# Varying a Minibinder Against Integrase

A tryptophan, with its broad indole ring, sat on a helix of the target, integrase, in a site that also held hydrophobic and charged side chains. A 94-residue minibinder faced this site with its second and third helices.

Target sequence: MSKPFDMELFLGGVLSGSYSTRQRHLRQAKAIQVAIFNRWHKDNPWAWQQKHLAWFLNHHVNSYAESTRYYYLLTIHFLTLRLGKPWRFEG

Starting binder sequence: HPSLADVKEAKKLFKQFMKQYKRFLKVAKKLGIKDLIRQLKALRKEAKAMYAKLAEDPAKLVDYLKRALVFQKQLFDFKVQQHKEEMAEAQQQQ

Nothing was measured experimentally: all structures and binding effects were predicted by computation. Each step mutated the baseline, meaning the best design up to that point.

## 1. Position 78

The first step put leucine in place of the binder's Phe78, which rested against target Trp46 and Ala47 from helix 3. Predicted affinity was lower. No reliable pose emerged, but leucine may have covered this surface less well than an aromatic ring.

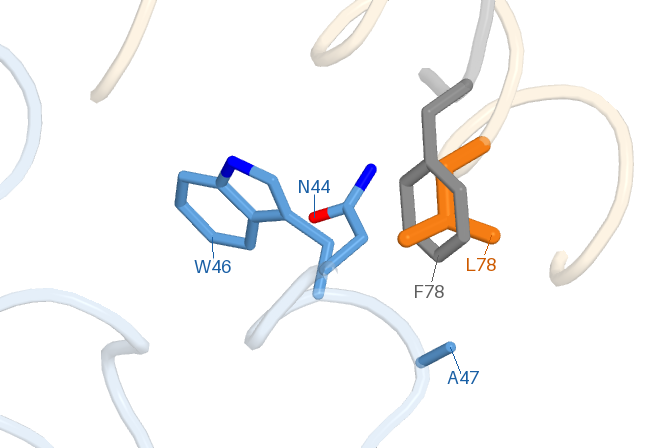
Leucine (orange) in place of Phe78 (gray), with target Asn44, Trp46 and Ala47 in blue. Here and below, any dashes link polar atoms that lie close in one sampled model; only those that persist from model to model count as bonds in the text.

## 2. Positions 71 and 79

Helix 3 received histidine in place of Phe71, which touched target Phe5, Leu9 and Phe10, and leucine in place of Lys79, which touched target Trp46. The calculation disfavored the pair. The pose was uncertain; polar histidine may have suited the oily patch poorly, but neither mutation was tested alone.

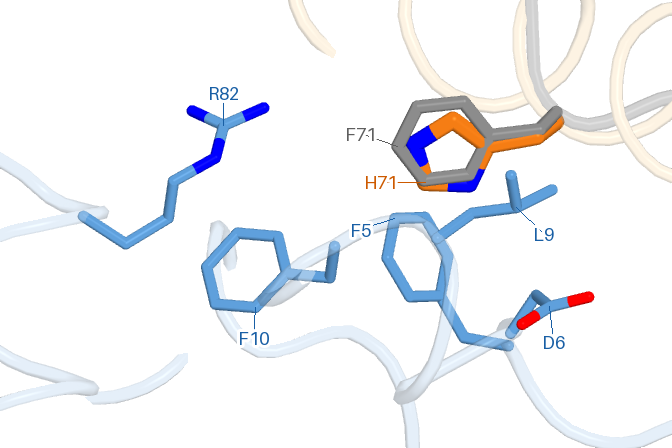
Histidine in place of Phe71, with target Phe5, Leu9 and Phe10.

## 3. Position 79

Glycine in place of Lys79 removed a side chain that lay along target Trp46. This was predicted to be harmful. The binder could not be placed confidently, and glycine's flexibility may have destabilized helix 3.

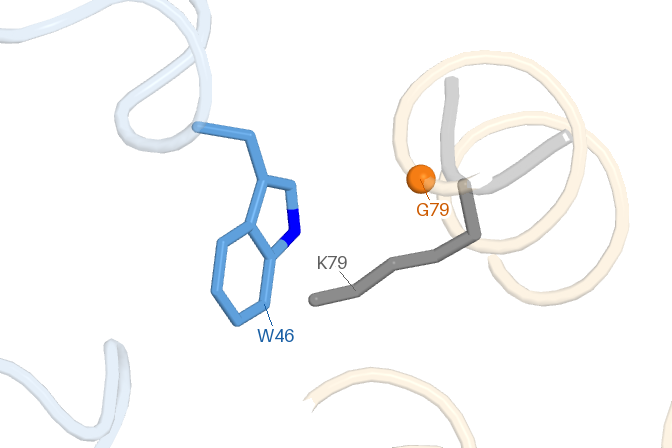
Glycine in place of Lys79, with target Trp46.

## 4. Position 71

Leucine went in place of Phe71, against target Phe5, Leu9 and Phe10. Predicted affinity was much higher, and this variant became the baseline.

Leu71 kept those partners and added Trp46 as the pose shifted. Binder Gln39 traded its earlier contacts for hydrogen bonds to the backbone of target Arg82 and Leu83, binder Glu46 formed a salt bridge with Arg82, and binder Lys79 left Trp46. A smaller but still hydrophobic side chain probably let both helices settle more favorably.

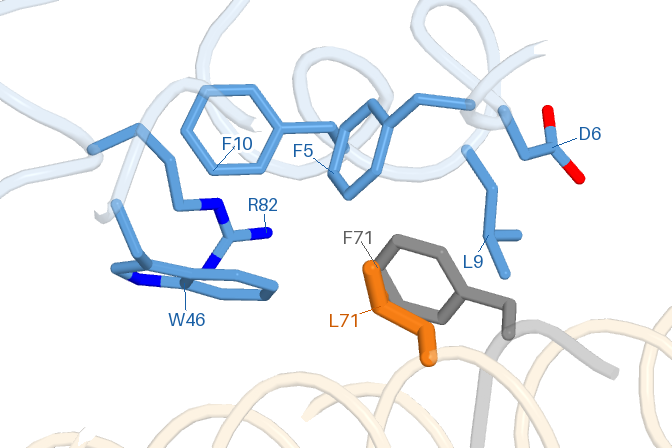
Leucine in place of Phe71, with target Phe5, Leu9, Phe10 and Trp46.

## 5. Position 75

Alanine in place of Leu75 shortened a helix 3 side chain that pressed on target Trp46. The variant was far inferior by the score. With no dependable pose, lost hydrophobic packing was only a plausible explanation.

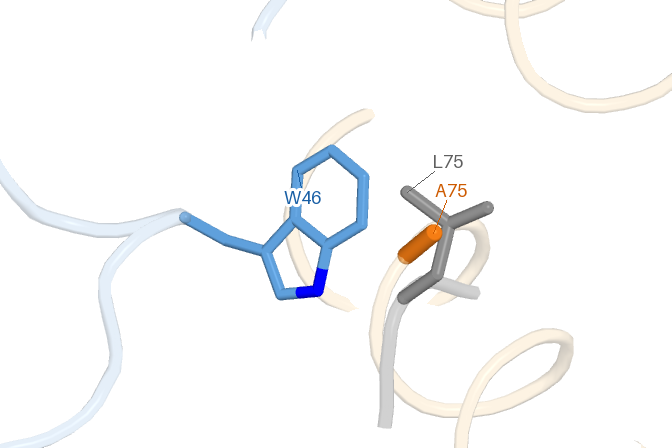
Alanine in place of Leu75, with target Trp46.

## 6. Position 46

Helix 2 received aspartate in place of Glu46, which touched target Gly13 and paired with target Arg82. The calculation favored this mutation, and it was carried forward. Asp46 kept the salt bridge, while binder Lys79 returned to target Trp46 and moved away from target Lys85. The shorter acid may have allowed a fit with less repulsion between those lysines.

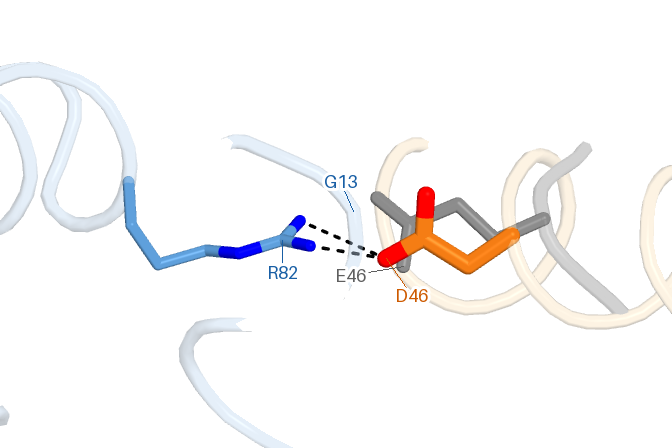
Aspartate in place of binder Glu46, with target Gly13 and Arg82.

## 7. Position 75

Alanine in place of Leu75, still a neighbor of target Trp46, was tried on the new baseline. Predicted affinity was much lower. Ala75 still reached the ring, and binder Arg38 gained a hydrogen bond to the backbone of target Gly84, but binder Lys79 approached target Lys85 again. A methyl group probably buried too little of the indole.

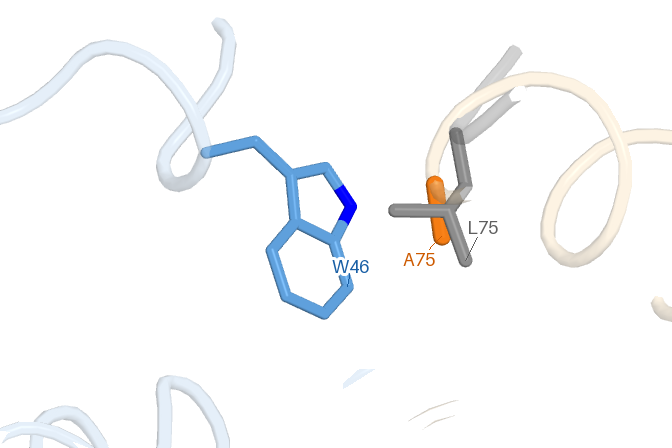
Alanine in place of Leu75, with target Trp46.

## 8. Positions 67 and 82

This step put isoleucine in place of Arg67 and threonine in place of Gln82, both on helix 3. Arg67 formed salt bridges with target Asp6 and Glu8 and touched Leu9; Gln82 had no lasting target contact. The pair was strongly disfavored by the calculation.

Ile67 kept only Leu9, the pose shifted, and binder Asp46 lost target Arg82, although binder Asp35 paired with target Lys85. Losing arginine's salt bridges was a likely cause, but the two mutations were not separated.

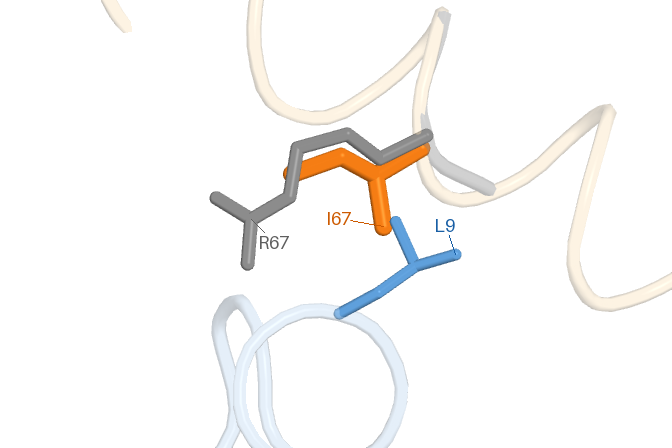
Isoleucine in place of Arg67, with target Leu9 and the old binder overlaid on the new pose.

## 9. Position 39

Leucine went in place of Gln39, a helix 2 residue that lay against target Trp46 and hydrogen-bonded both to it and to the backbone of target Arg82 and Leu83. The result was inferior by the score. Leu39 preserved the packing but could form no side-chain hydrogen bonds, suggesting that the amide mattered.

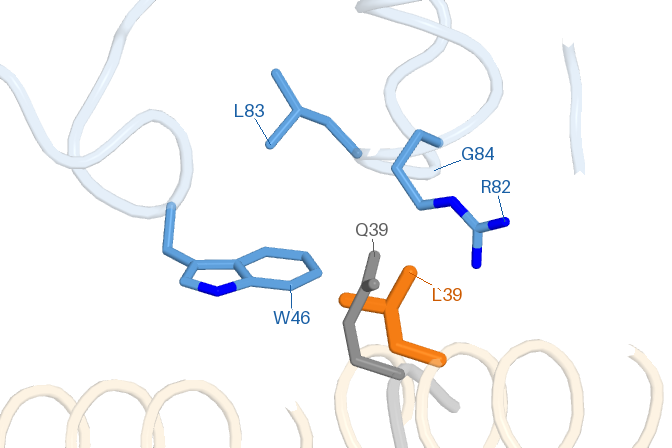
Leucine in place of Gln39, with target Trp46, Arg82 and Leu83.

## 10. Position 39

Glycine in place of Gln39 removed the side chain linking target Trp46, Arg82 and Leu83. The mutation was predicted to be very harmful. Gly39 held no stable target contact, so the cost probably included both hydrogen bonds and packing, and perhaps helix stability.

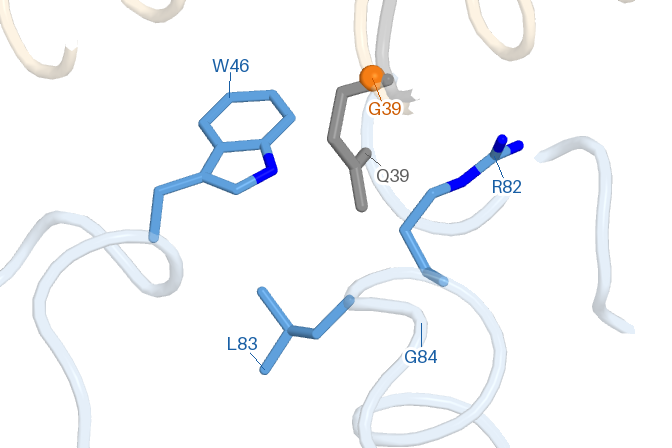
Glycine in place of Gln39, with target Trp46, Arg82 and Leu83.

## 11. Position 39

Tyrosine in place of Gln39 offered the same target partners a ring and a hydroxyl. Predicted affinity was far lower. Tyr39 leaned on Trp46 but reproduced none of the hydrogen bonds, probably because its bulky, rigid ring could not mimic the amide's geometry.

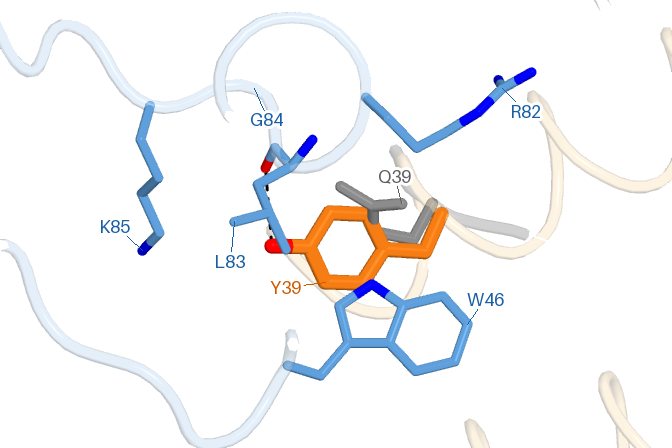
Tyrosine in place of Gln39, with target Trp46, Arg82 and Leu83.

## 12. Position 67

Lysine in place of Arg67 retained the positive charge that paired with target Asp6 and Glu8. The calculation strongly disfavored it. Lys67 touched target Leu9 but made neither salt bridge, and in the shifted pose binder Leu71 lost target Phe5. Arginine's longer reach and forked guanidinium group apparently supplied something that charge alone did not.

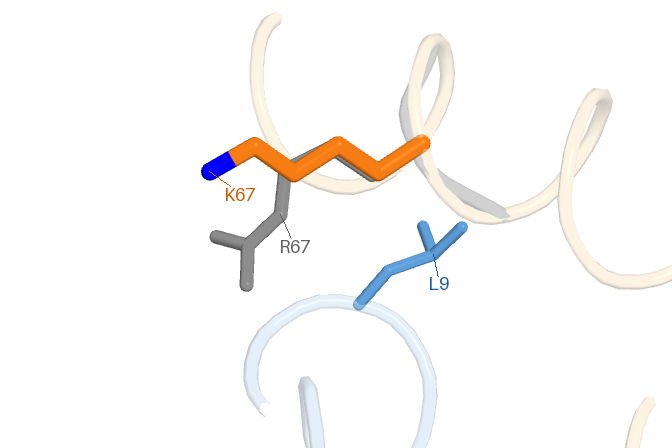
Lysine in place of Arg67, with target Leu9 and the old binder overlaid on the new pose.

## 13. Positions 64 and 74

Helix 3 took asparagine in place of Tyr64, which rested on target Leu9, and phenylalanine in place of Gln74, which grazed target Lys3, Phe5 and Trp46. Together they were predicted to be helpful, and both entered the baseline.

Phe74 nestled against target Phe5, Asn44 and Trp46, whereas Asn64 only brushed Leu9 and binder Arg67 lost contact with that leucine. The new aromatic packing may have outweighed these losses, though this step alone could not assign credit.

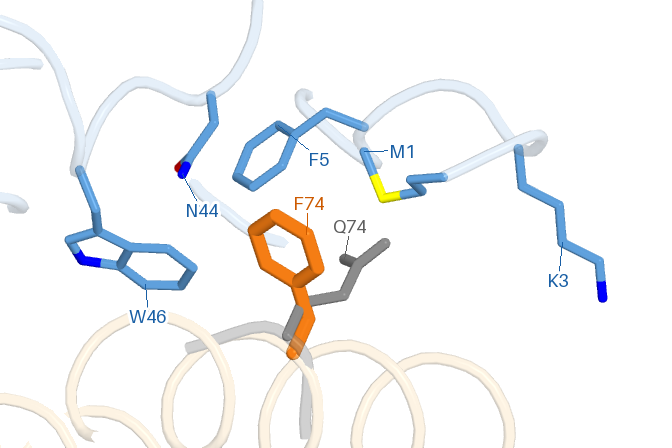
Phenylalanine in place of Gln74, with target Phe5, Asn44 and Trp46.

## 14. Position 75

With Phe74 now also touching target Trp46, alanine again went in place of Leu75, beside the same ring. By the score, this was far inferior. No trustworthy pose resulted, but the added phenylalanine apparently could not substitute for leucine's bulk.

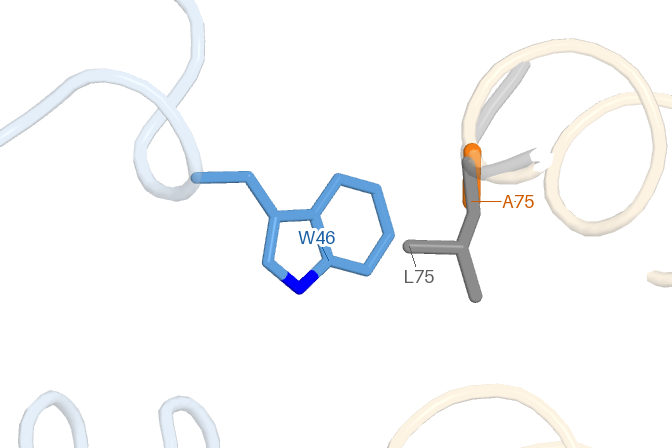
Alanine in place of Leu75, with target Trp46 and the variant overlaid on the earlier pose.

## 15. Position 74

Glutamine in place of Phe74 restored the starting residue where the ring met target Phe5, Asn44 and Trp46, while Asn64 stayed. Predicted affinity was lower. Gln74 only skimmed Phe5 and Trp46, and binder Lys79 lost Trp46. This single reversal supported the inference that Phe74 contributed to the gain in step 13.

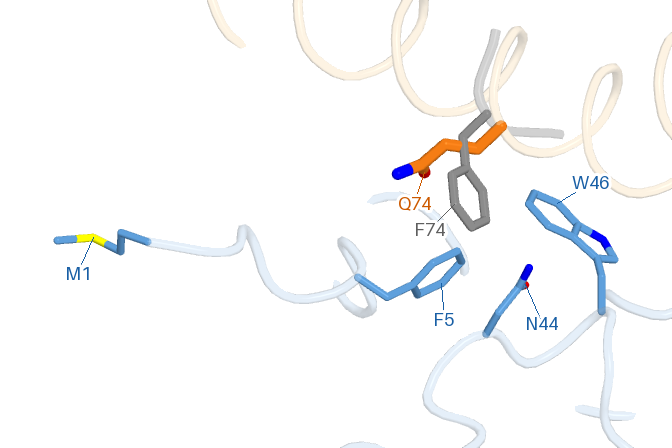
Glutamine in place of Phe74, with target Phe5, Asn44 and Trp46.

## 16. Positions 46 and 78

The binder received glutamate in place of Asp46, the partner of target Arg82, and glutamine in place of Phe78, which covered target Trp46 and Ala47. The combination was disfavored by the calculation.

The binder adopted a different pose: Glu46 hydrogen-bonded to target His41, while Gln78 hydrogen-bonded to target Arg27 and Tyr72 and lay against Arg27, Gln28 and Ala31. Losing the ring may have loosened the original arrangement, but either mutation could have contributed.

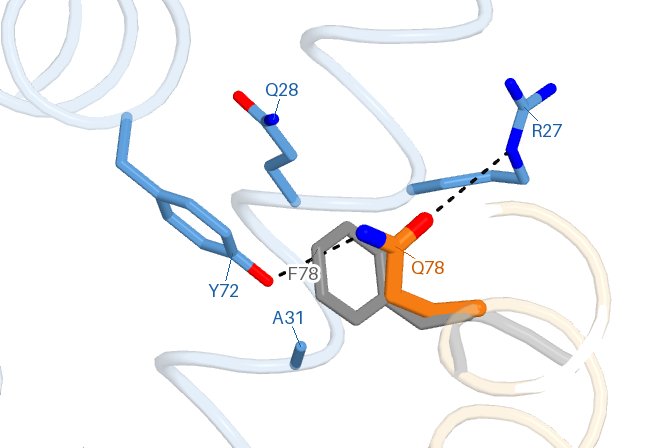
Glutamine in place of Phe78, with target Arg27, Gln28, Ala31 and Tyr72 and the old binder overlaid on the new pose.

## 17. Positions 39 and 78

Arginine went in place of Gln39, which bonded to target Trp46, Arg82 and Leu83, and lysine in place of Phe78, which touched target Trp46 and Ala47. The pair was predicted to be very harmful. There was no reliable pose, and the effects were inseparable, but added positive charge may have suited neither the hydrophobic surface nor nearby target Arg82 and Lys85.

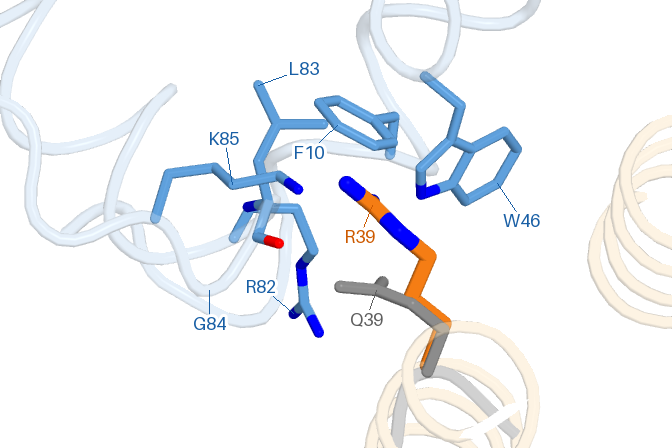
Arginine in place of Gln39, with target Trp46, Arg82, Leu83 and Lys85 and the variant overlaid on the earlier pose.

## The resulting design

The best design came from step 13 and was far superior to the start by the score. It carried Asp46, Asn64, Leu71 and Phe74, and its interface was predicted with confidence.

Final binder sequence: HPSLADVKEAKKLFKQFMKQYKRFLKVAKKLGIKDLIRQLKALRKDAKAMYAKLAEDPAKLVDNLKRALVLQKFLFDFKVQQHKEEMAEAQQQQ

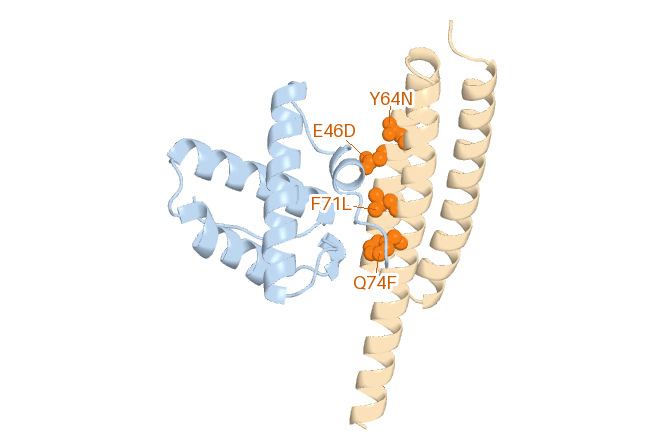
The final complex, with the target pale blue, the binder pale orange and side chains that differ from the start as orange spheres.

## What this target wanted from a binder

The predictions favored a hydrophobic face on helix 3 around target Trp46: leucine at 71, also reaching target Phe5, Leu9 and Phe10, leucine at 75, and phenylalanine at 74 and 78, with binder Lys79 alongside.

Around that core, they favored polar side chains of particular shapes: glutamine at 39 for target Trp46 and the backbone of Arg82 and Leu83, aspartate at 46 for target Arg82, and arginine at 67 for target Asp6 and Glu8. Binder Asn64 had no demonstrated benefit of its own.

The calculations argued against phenylalanine at 71, alanine at 75, glycine at 79, removing the ring at 74 or 78, and every tested replacement of Gln39 or Arg67, even lysine for arginine.